Client: What surface does this nanobody cover on its target, a polyketide cyclase from Pseudomonadota?

The target sequence: MGNMNLKIQRDFDFPIARVWDVLGDFGNIGWGAPGIQVDQIGTGPGMTRRLHMPGMEPIDEVLEAIDHSARRFSYTIPRGMPMPITNYRAEVELESLGDDRCRVHWGAVGDATGDFTGEQAAEILNGAYAQMLDALNAHLSQG

The starting nanobody: QVQLQESGGGLVQAGGSLRLSCAASGNTNSTYSTGWYRQAPGKEREFVAAIYYGDITYYADSVKGRFTISRDNAKNTVYLQMNSLKPEDTAVYYCASLIFMYWGQGTQVTVSS

Folding the sequences together gives this model.
């Protein structure tokens, strides 16, 4: 089966509002992709953050929906997906764990491409999510 | 910042072997998803091989069976073992952090007939 499904969570020792200030600003991905030229096309749902790599097709990440009160957003990657996944749709939601802690929930669905199984694609994505959440923690720790 | 440093390029005769290294430095686990790309004069960069989280690997058809990508997490280094080299493998080889989209500076591989 080629279906890919992943859901992970990670706890952060930061107030939920601080984490949301970073994650909920969809057009600003510098914390997770430092040194990458990023174009913001539009604002709010439907907006694109376009990530440029030298000599390669850009990656378009499109905001599907955002709810600042629920601290939840969803997005797709219709072009340039760097992993063996098509029809990618992801959702990020924050959960308060008290005044100084929160939990990030990050889930996605899609279809594995090439010779990869859905399980292999999910494992690849799990690694990418772990790497991005490490970068988020490092960014928040700088102040 | 993550920095990537390629090494191991050089001049080799057709049929020979080389092993390229991509050492990552900085404060992140930059070897989770690492790729090798190459660029010959006058051509666009092309994908060669990738190693993803969980040691899942993927190769371009032109190098399958001849090249092997691997990593040593203790050394934060990804390797590209290139066997049965052909003149058409001549290029500057770049490693890249696929998630952070960083490139190394490149290392020249020249395969003579």
């Amino acid at each position: 089966m080629g279906n890919m499904n992943l859901k992970i969570q990670r706890d952060f020792d930061f107030p939920i509002a601080r984490v949301w200030d970073v994650l909920g600003d969809f057009g600003n991905i510098g914390w997770g992709a430092p040194g990458i030229q990023v174009d913001q096309i539009g604002t709010g749902p439907g907006m694109t953050r376009r990530l440029h790599m030298p000599g390669m097709e850009p990656i378009d990440e499109v905001l599907e929906a955002i709810d600042h009160s629920a601290r939840r957003f969803s997005y797709t990657i219709p072009r340039g997906m760097p992993m063996p996944i098509t029809n990618y749709r992801a959702e990020v939601e924050l959960e308060s764990l008290g005044d100084d802690r929160c939990r990030v929930h990050w889930g996605a669905v899609g279809d594995a491409t090439g010779d990869f199984t859905g399980e292999q694609a999910a494992e690849i994505l799990n690694g990418a999510y772990a790497q991005m959440l490490d970068a988020l923690n490092a960014h928040l720790s700088q102040g | 910042q993550v920095q990537l440093q390629e090494s191991g390029g050089g001049l080799v005769q057709a049929g020979g072997s080389l092993r390229l290294s991509c050492a990552a430095s900085g404060n992140t686990n930059s070897t989770y998803s690492t790729g090798w790309y190459r660029q010959a004069p006058g051509k666009e960069r092309e994908f060669v091989a990738a190693i993803y989280y969980g040691d899942i690997t993927y190769y371009a058809d032109s190098v399958k069976g001849r090249f092997t990508i691997s990593r040593d997490n203790a050394k934060n280094t990804v390797y590209l073992q290139m066997n049965s080299l052909k003149p058409e493998d001549t290029a500057v080889y770049y490693c890249a952090s696929l998630i952070f989209m960083y490139w190394g500076q490149g290392t020249q591989v020249t395969v003579s007939s």

Consultant: It covers a helical face running from target Gln120 to Ala135, plus a neighbouring hydrophobic patch around target Ile36, Met53 and Met56. Numbering is sequential along each chain, with no antibody scheme. All structures and outcomes here are computed, and none is measured.

Client: Binder Ser33, in CDR1, just grazes target Gln131. Does serine 33 to valine improve recognition?

Consultant: No, predicted recognition is far worse. No reliable pose emerges, so the cause is uncertain, though this site may prefer a polar side chain.

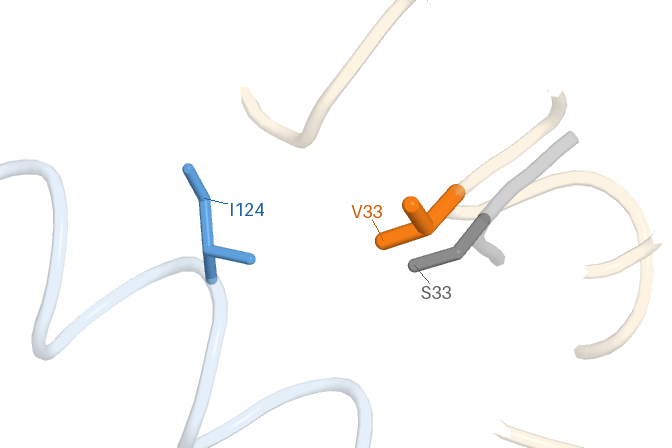
Serine 33 to valine near target Ile124, with the old side chain gray, the new one orange and target residues blue. Each close-up shows one of several predicted models, with close polar atoms joined by dashes; the text counts only contacts that most of the models share.

Client: Binder Tyr53, in CDR2, lies against target Gly127. What's the verdict on tyrosine 53 to leucine?

Consultant: Unfavourable, with much weaker predicted binding and no dependable pose. Glycine leaves a flat spot on a helix, which a ring probably covers better than branched leucine.

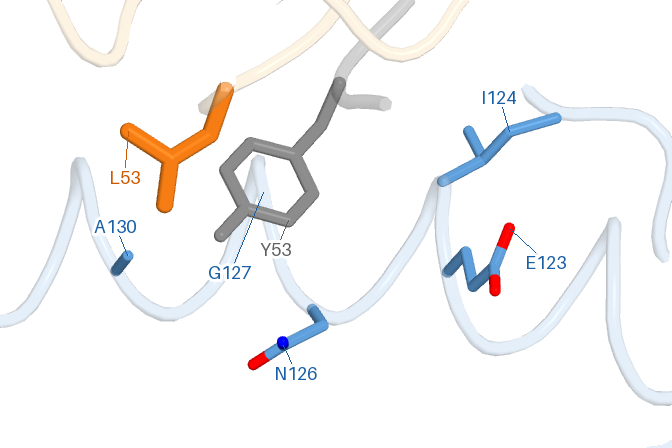
Tyrosine 53 to leucine, with target Glu123, Ile124 and Gly127.

Client: Binder Ile99, in CDR3, packs against target Ala128, Gln131 and Met132. Does isoleucine 99 to aspartate reduce affinity?

Consultant: Yes, predicted affinity falls. Aspartate keeps only the Ala128 contact, and its charge is probably costly in this largely nonpolar spot.

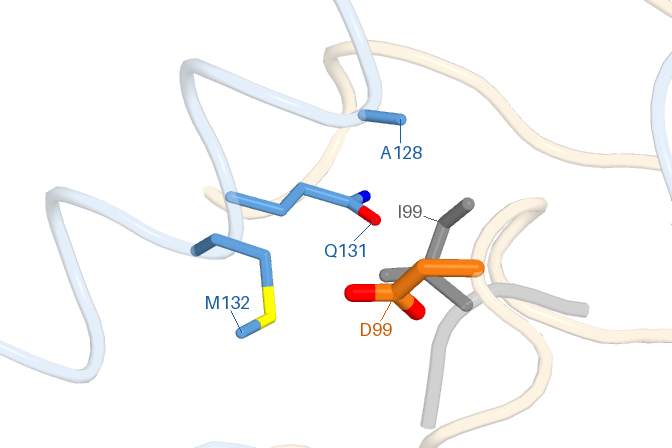
Isoleucine 99 to aspartate, with target Ala128, Gln131 and Met132.

Client: Besides Ile99, binder Tyr52 touches target Ile124, and binder Phe100 touches target Gln131 and Ala135. Do tyrosine 52 to lysine, isoleucine 99 to threonine and phenylalanine 100 to valine together impair binding?

Consultant: No, predicted binding is about the same, so the starting design stays. The pose differs, however: Lys52 meets target Met56, Thr99 meets Met83, and Val100 meets Ala128 and Gln131. The new contacts may offset those lost.

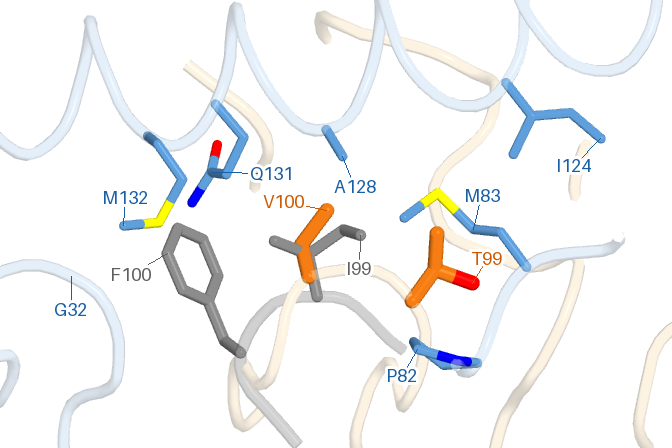
Isoleucine 99 to threonine and phenylalanine 100 to valine, with target Met83, Ala128 and Gln131.

Client: Binder Gly54, in CDR2, hardly reaches target Glu123. Tell me plainly whether glycine 54 to lysine helps or harms.

Consultant: It helps predicted binding, making this the best design so far. Lysine packs against Glu123 and forms a salt bridge with it, the likely source of the gain. Binder Tyr32 also picks up target Gly127, while binder Ile56 leaves Glu123.

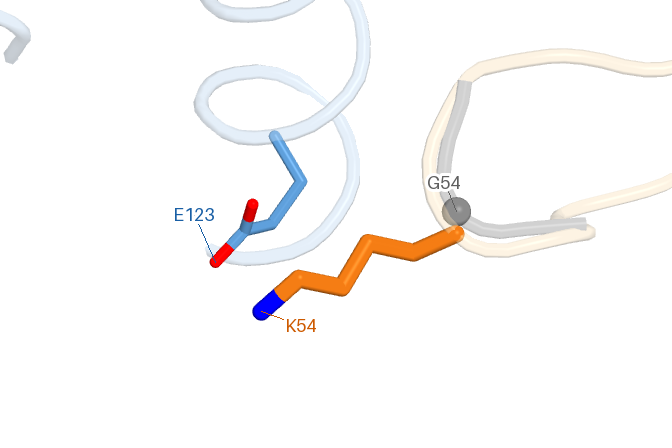
Glycine 54 to lysine beside target Glu123.

Client: Now the backbone of binder Ser33 hydrogen-bonds to target Gln131, Leu98 brushes target Pro82, and Phe100 keeps its contacts. Do serine 33 to proline, leucine 98 to lysine and phenylalanine 100 to alanine improve recognition?

Consultant: No, predicted recognition drops sharply, with no credible pose. Proline lacks a backbone NH, lysine brings charge near nonpolar surface, and alanine gives up packing. Any of these could be responsible.

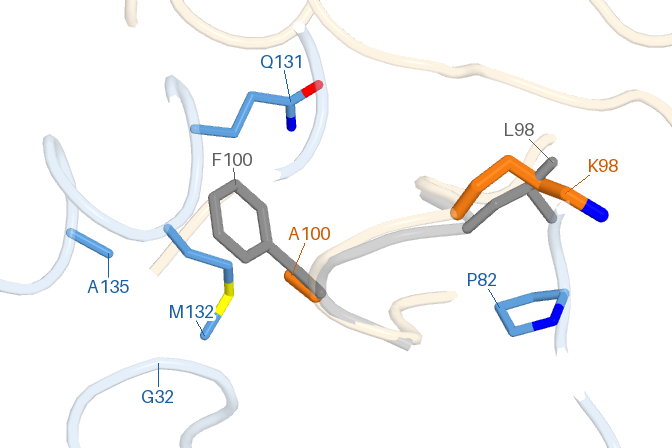
Phenylalanine 100 to alanine and leucine 98 to lysine, laid onto the earlier pose, with target Pro82, Gln131 and Ala135.

Client: Binder Tyr52 still rests on target Ile124. What's the verdict on tyrosine 52 to aspartate?

Consultant: Unfavourable: predicted binding weakens. The pose changes and aspartate finds no lasting partner. A short, charged side chain presumably cannot replace the ring's hydrophobic contact.

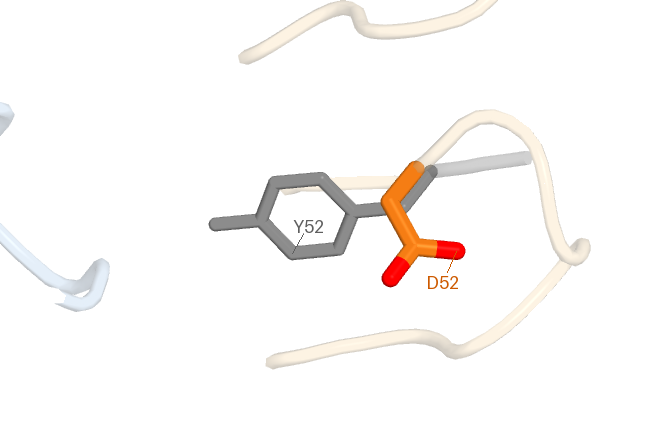
Tyrosine 52 to aspartate, with the old binder laid onto the new pose and no target residue close enough to draw.

Client: Binder Ser33 and Ile99 sit as before, and Ala96 skims target Met53. Do serine 33 to histidine, alanine 96 to tryptophan and isoleucine 99 to methionine reduce affinity?

Consultant: Yes, predicted affinity falls steeply. Yet His33 hydrogen-bonds to the backbone of target Ile124 and Ala128, and Met99 keeps isoleucine's partners. Trp96 makes no stable target contact. Added bulk may be the trouble, but the contacts don't explain the loss.

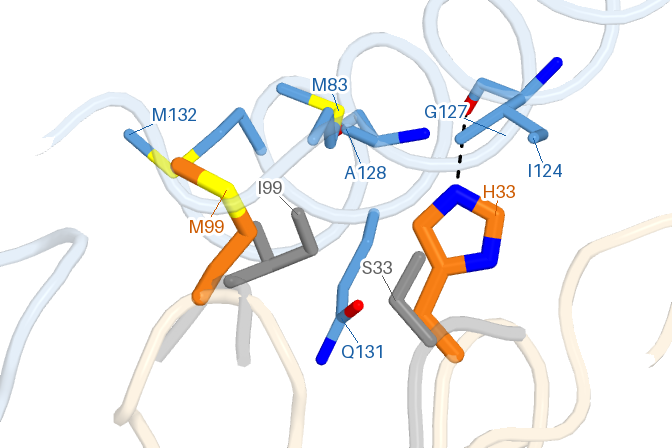
Isoleucine 99 to methionine and serine 33 to histidine, with target Ile124, Ala128, Gln131 and Met132.

Client: Binder Tyr52 covers target Ile124, Lys54 pairs with target Glu123, and Ile99 sits against the helix. Do tyrosine 52 to glutamine, lysine 54 to phenylalanine and isoleucine 99 to proline impair binding?

Consultant: Yes, predicted binding is badly impaired, and no pose is trustworthy. The variant gives up a ring and the salt bridge while constraining CDR3, so the blame can't be assigned.

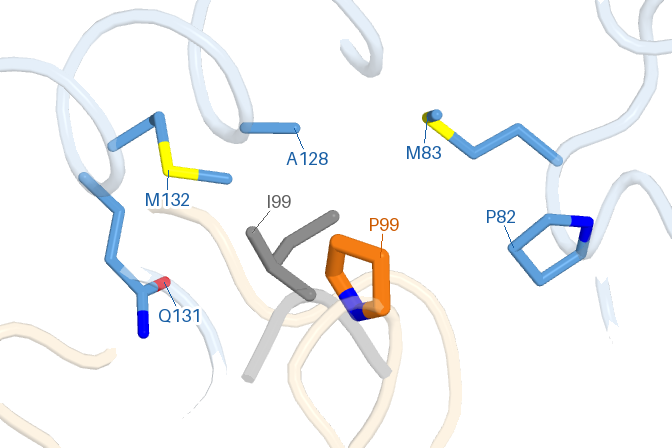
Isoleucine 99 to proline, with target Ala128, Gln131 and Met132.

Client: Binder Ser30, in CDR1, lightly touches target Gln131. Does serine 30 to leucine help or harm?

Consultant: Neither, really, in the prediction, and it isn't kept. Leucine holds no target contact. Binder Tyr32 gains packing on target Ala130 and a hydrogen bond to Asp134, perhaps balancing the loss of binder Ser33's backbone bond to Gln131.

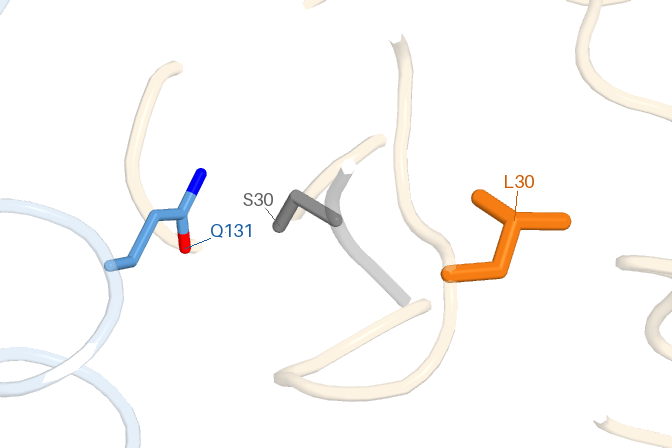
Serine 30 to leucine near target Gln131.

Client: Binder Ile99 still contacts target Ala128, Gln131 and Met132. Does isoleucine 99 to threonine, on its own, improve recognition?

Consultant: Yes, predicted recognition improves, and it joins Lys54 in the best design so far. Threonine keeps all three contacts and adds a hydrogen bond to Gln131, although binder Ser33's backbone bond goes. Branched like isoleucine and uncharged, it seems to supply polarity without aspartate's penalty.

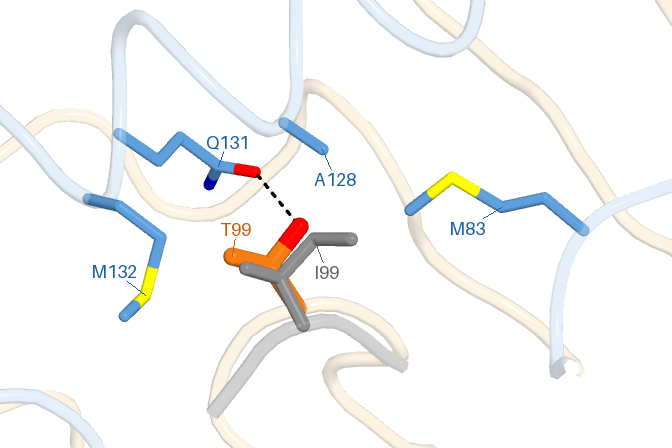
Isoleucine 99 to threonine, with target Ala128, Gln131 and Met132.

Client: In this design, the backbone of binder Ser30 hydrogen-bonds to target Gln131. What's the verdict on serine 30 to leucine here?

Consultant: Unfavourable, with far weaker predicted binding. Leucine again holds no contact, and despite the same Tyr32 gains, the backbone bonds from binder positions 29 and 30 vanish. Binder Met101 also loses target Ile36 and Leu51. The same change probably costs more now because this stretch of CDR1 has become an anchor.

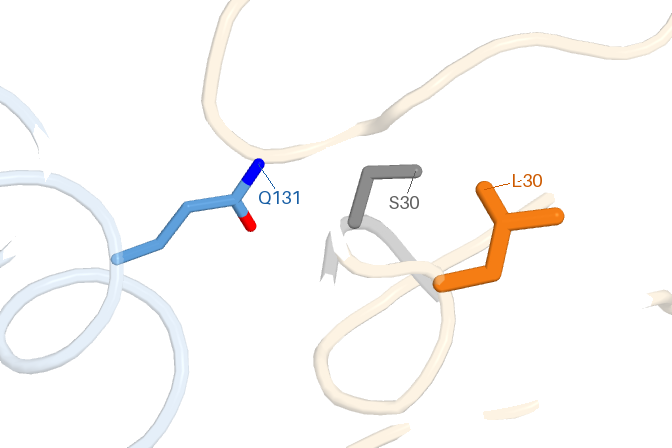
Serine 30 to leucine in the Thr99 design, near target Gln131.

Client: Binder Tyr52 touches target Ile124, Ile56 packs on target Phe116, Gln120 and Ile124, and Leu98 grazes target Pro82. Do tyrosine 52 to phenylalanine, isoleucine 56 to lysine and leucine 98 to isoleucine reduce affinity?

Consultant: Yes, predicted affinity is greatly reduced. The pose shifts: Phe52 spreads over target Phe116 and the helix, Lys56 forms a salt bridge with Glu123, and Ile98 reaches Ile124. But CDR1 loses both backbone bonds to Gln131, and binder Tyr37 leaves target Met56. Those losses apparently outweigh the gains.

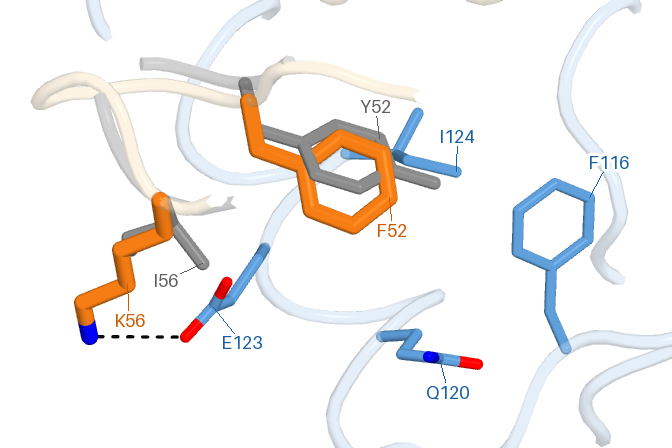
Tyrosine 52 to phenylalanine and isoleucine 56 to lysine, with the old binder laid onto the new pose, by target Phe116, Glu123 and Ile124.

Client: Binder Asn29 bonds through its backbone to target Gln131, Ile56 sits as before, and Phe100 touches target Gln131, Met132 and Ala135. Do asparagine 29 to serine, isoleucine 56 to leucine and phenylalanine 100 to leucine impair binding?

Consultant: No, predicted binding improves, and all three enter the best design so far. Ser29 keeps the backbone bond and adds a hydrogen bond to target Asp134. Leu56 keeps the same partners, Leu100 makes only glancing contacts, and binder Ser33 regains its bond to Gln131. A better-seated CDR1 is a plausible reason, but no single change can take the credit.

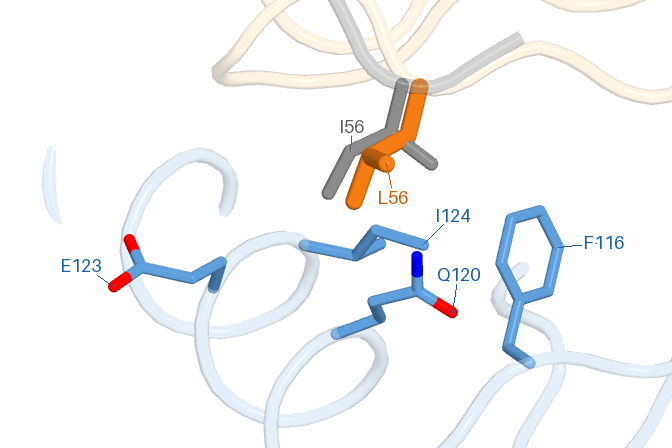
Isoleucine 56 to leucine, with target Phe116, Gln120 and Ile124.

Client: Binder Tyr52 now touches target Met83, Pro84, Phe116 and Ile124, while Leu56 and Tyr58 also lean on target Phe116. Do tyrosine 52 to phenylalanine, leucine 56 to arginine and tyrosine 58 to glutamine help or harm?

Consultant: They harm predicted binding. In a different pose, Phe52 meets target Met56, Arg56 has no steady partner, and Gln58 barely reaches Gly55 and Met56. Together they probably dismantle the hydrophobic cluster around Phe116.

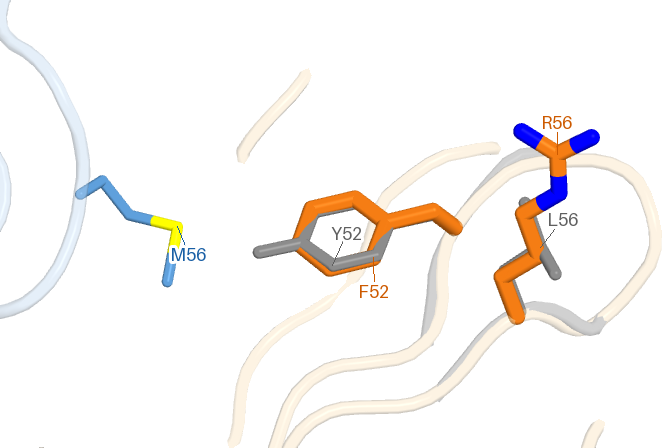
Tyrosine 52 to phenylalanine and leucine 56 to arginine, with the old binder laid onto the new pose, near target Met56.

Client: Binder Tyr32 covers target Gly127, Ala130 and Gln131, Leu100 brushes target Gly32, Ala33 and Gln131, and Tyr102 grazes target Met53. Do tyrosine 32 to threonine, leucine 100 to threonine and tyrosine 102 to arginine improve recognition?

Consultant: No, predicted recognition is far worse. Arg102 hydrogen-bonds to the backbone of target Pro34 and Thr100 stays peripheral, but Thr32 keeps only Gly127. Binder Ser29 and Ser33 lose their hydrogen bonds. The ring may help seat CDR1, though this variant doesn't isolate it.

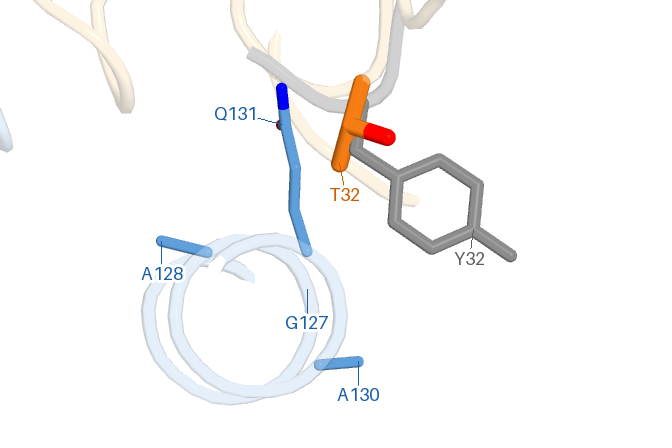
Tyrosine 32 to threonine, with target Gly127, Ala130 and Gln131.

Client: Binder Ser33 touches target Met83 and bonds through its backbone to Gln131. What's the verdict on serine 33 to asparagine?

Consultant: Neutral. Predicted binding is about unchanged, so serine stays. Asparagine keeps Met83 and swaps the Gln131 bond for one to the backbone of target Ile124, seemingly an even trade.

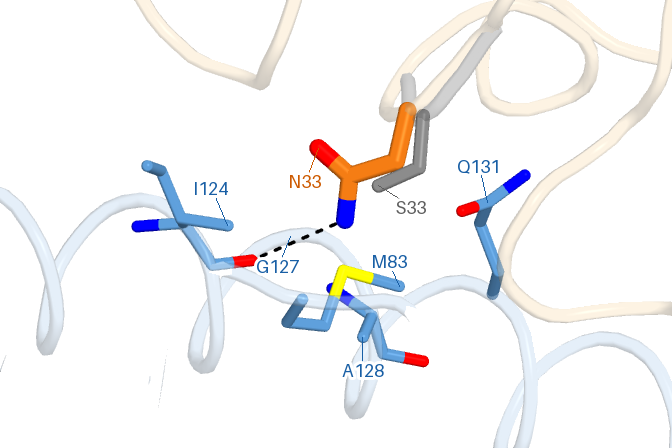
Serine 33 to asparagine, with target Met83, Ile124 and Gln131.

Client: From those same Ser33 contacts, does serine 33 to threonine reduce affinity?

Consultant: No, predicted affinity stays about level, and serine remains. Threonine keeps both contacts and adds a hydrogen bond to target Gln131, while binder Trp103 loses its packing on target Pro54. Similarly shaped valine fared badly, which suggests polarity matters, although that was in the starting design.

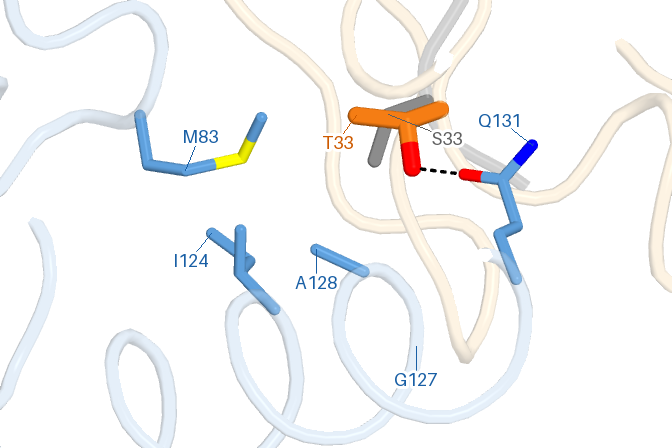
Serine 33 to threonine, with target Met83, Ile124 and Gln131.

Client: Which design is best overall?

Consultant: The one carrying asparagine 29 to serine, glycine 54 to lysine, isoleucine 56 to leucine, isoleucine 99 to threonine and phenylalanine 100 to leucine. Its predicted binding is far better than the start's, with a confidently modelled interface.

Its sequence: QVQLQESGGGLVQAGGSLRLSCAASGNTSSTYSTGWYRQAPGKEREFVAAIYYKDLTYYADSVKGRFTISRDNAKNTVYLQMNSLKPEDTAVYYCASLTLMYWGQGTQVTVSS

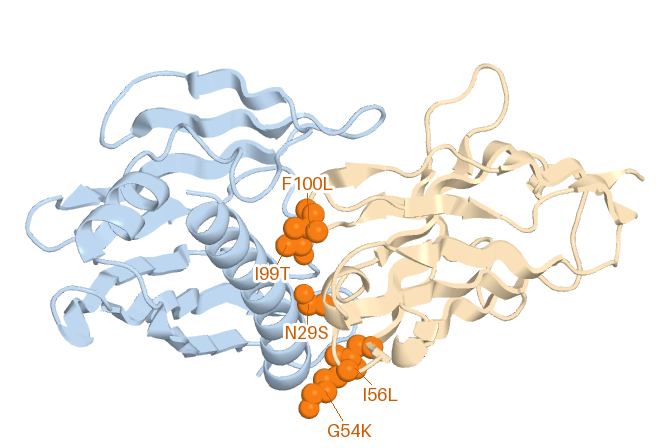
The final complex, with the target pale blue, the binder pale orange and side chains that differ from the start as orange spheres.

Client: So what does this target want from a binder?

Consultant: The predictions favour hydrogen bonds around target Gln131, flanked by hydrophobic packing. Binder Ser29, Ser33 and Thr99 all bond to Gln131, and Ser29 also reaches target Asp134. Position 33 suits a small polar residue, and position 99 suits uncharged threonine, which both packs and bonds. Binder Tyr32 and Tyr53 lay rings over target Gly127. Lysine is favoured at binder position 54, beside target Glu123, though the final model shows packing there without the salt bridge.

On one flank, binder Tyr52, Leu56 and Tyr58 give target Phe116 aromatic and aliphatic partners. On the other, binder Tyr37, Met101 and Trp103 cover the patch around target Met53 and Met56, though none of those three is varied.

The predictions argue against aspartate at binder positions 52 and 99, valine at 33, leucine at 53, and leucine at 30 once that stretch bonds to the target. Positive charge at 56 and prolines in the loops also look unpromising, but appear only alongside other changes. An added contact seems worth little if it unseats CDR1 from the helix.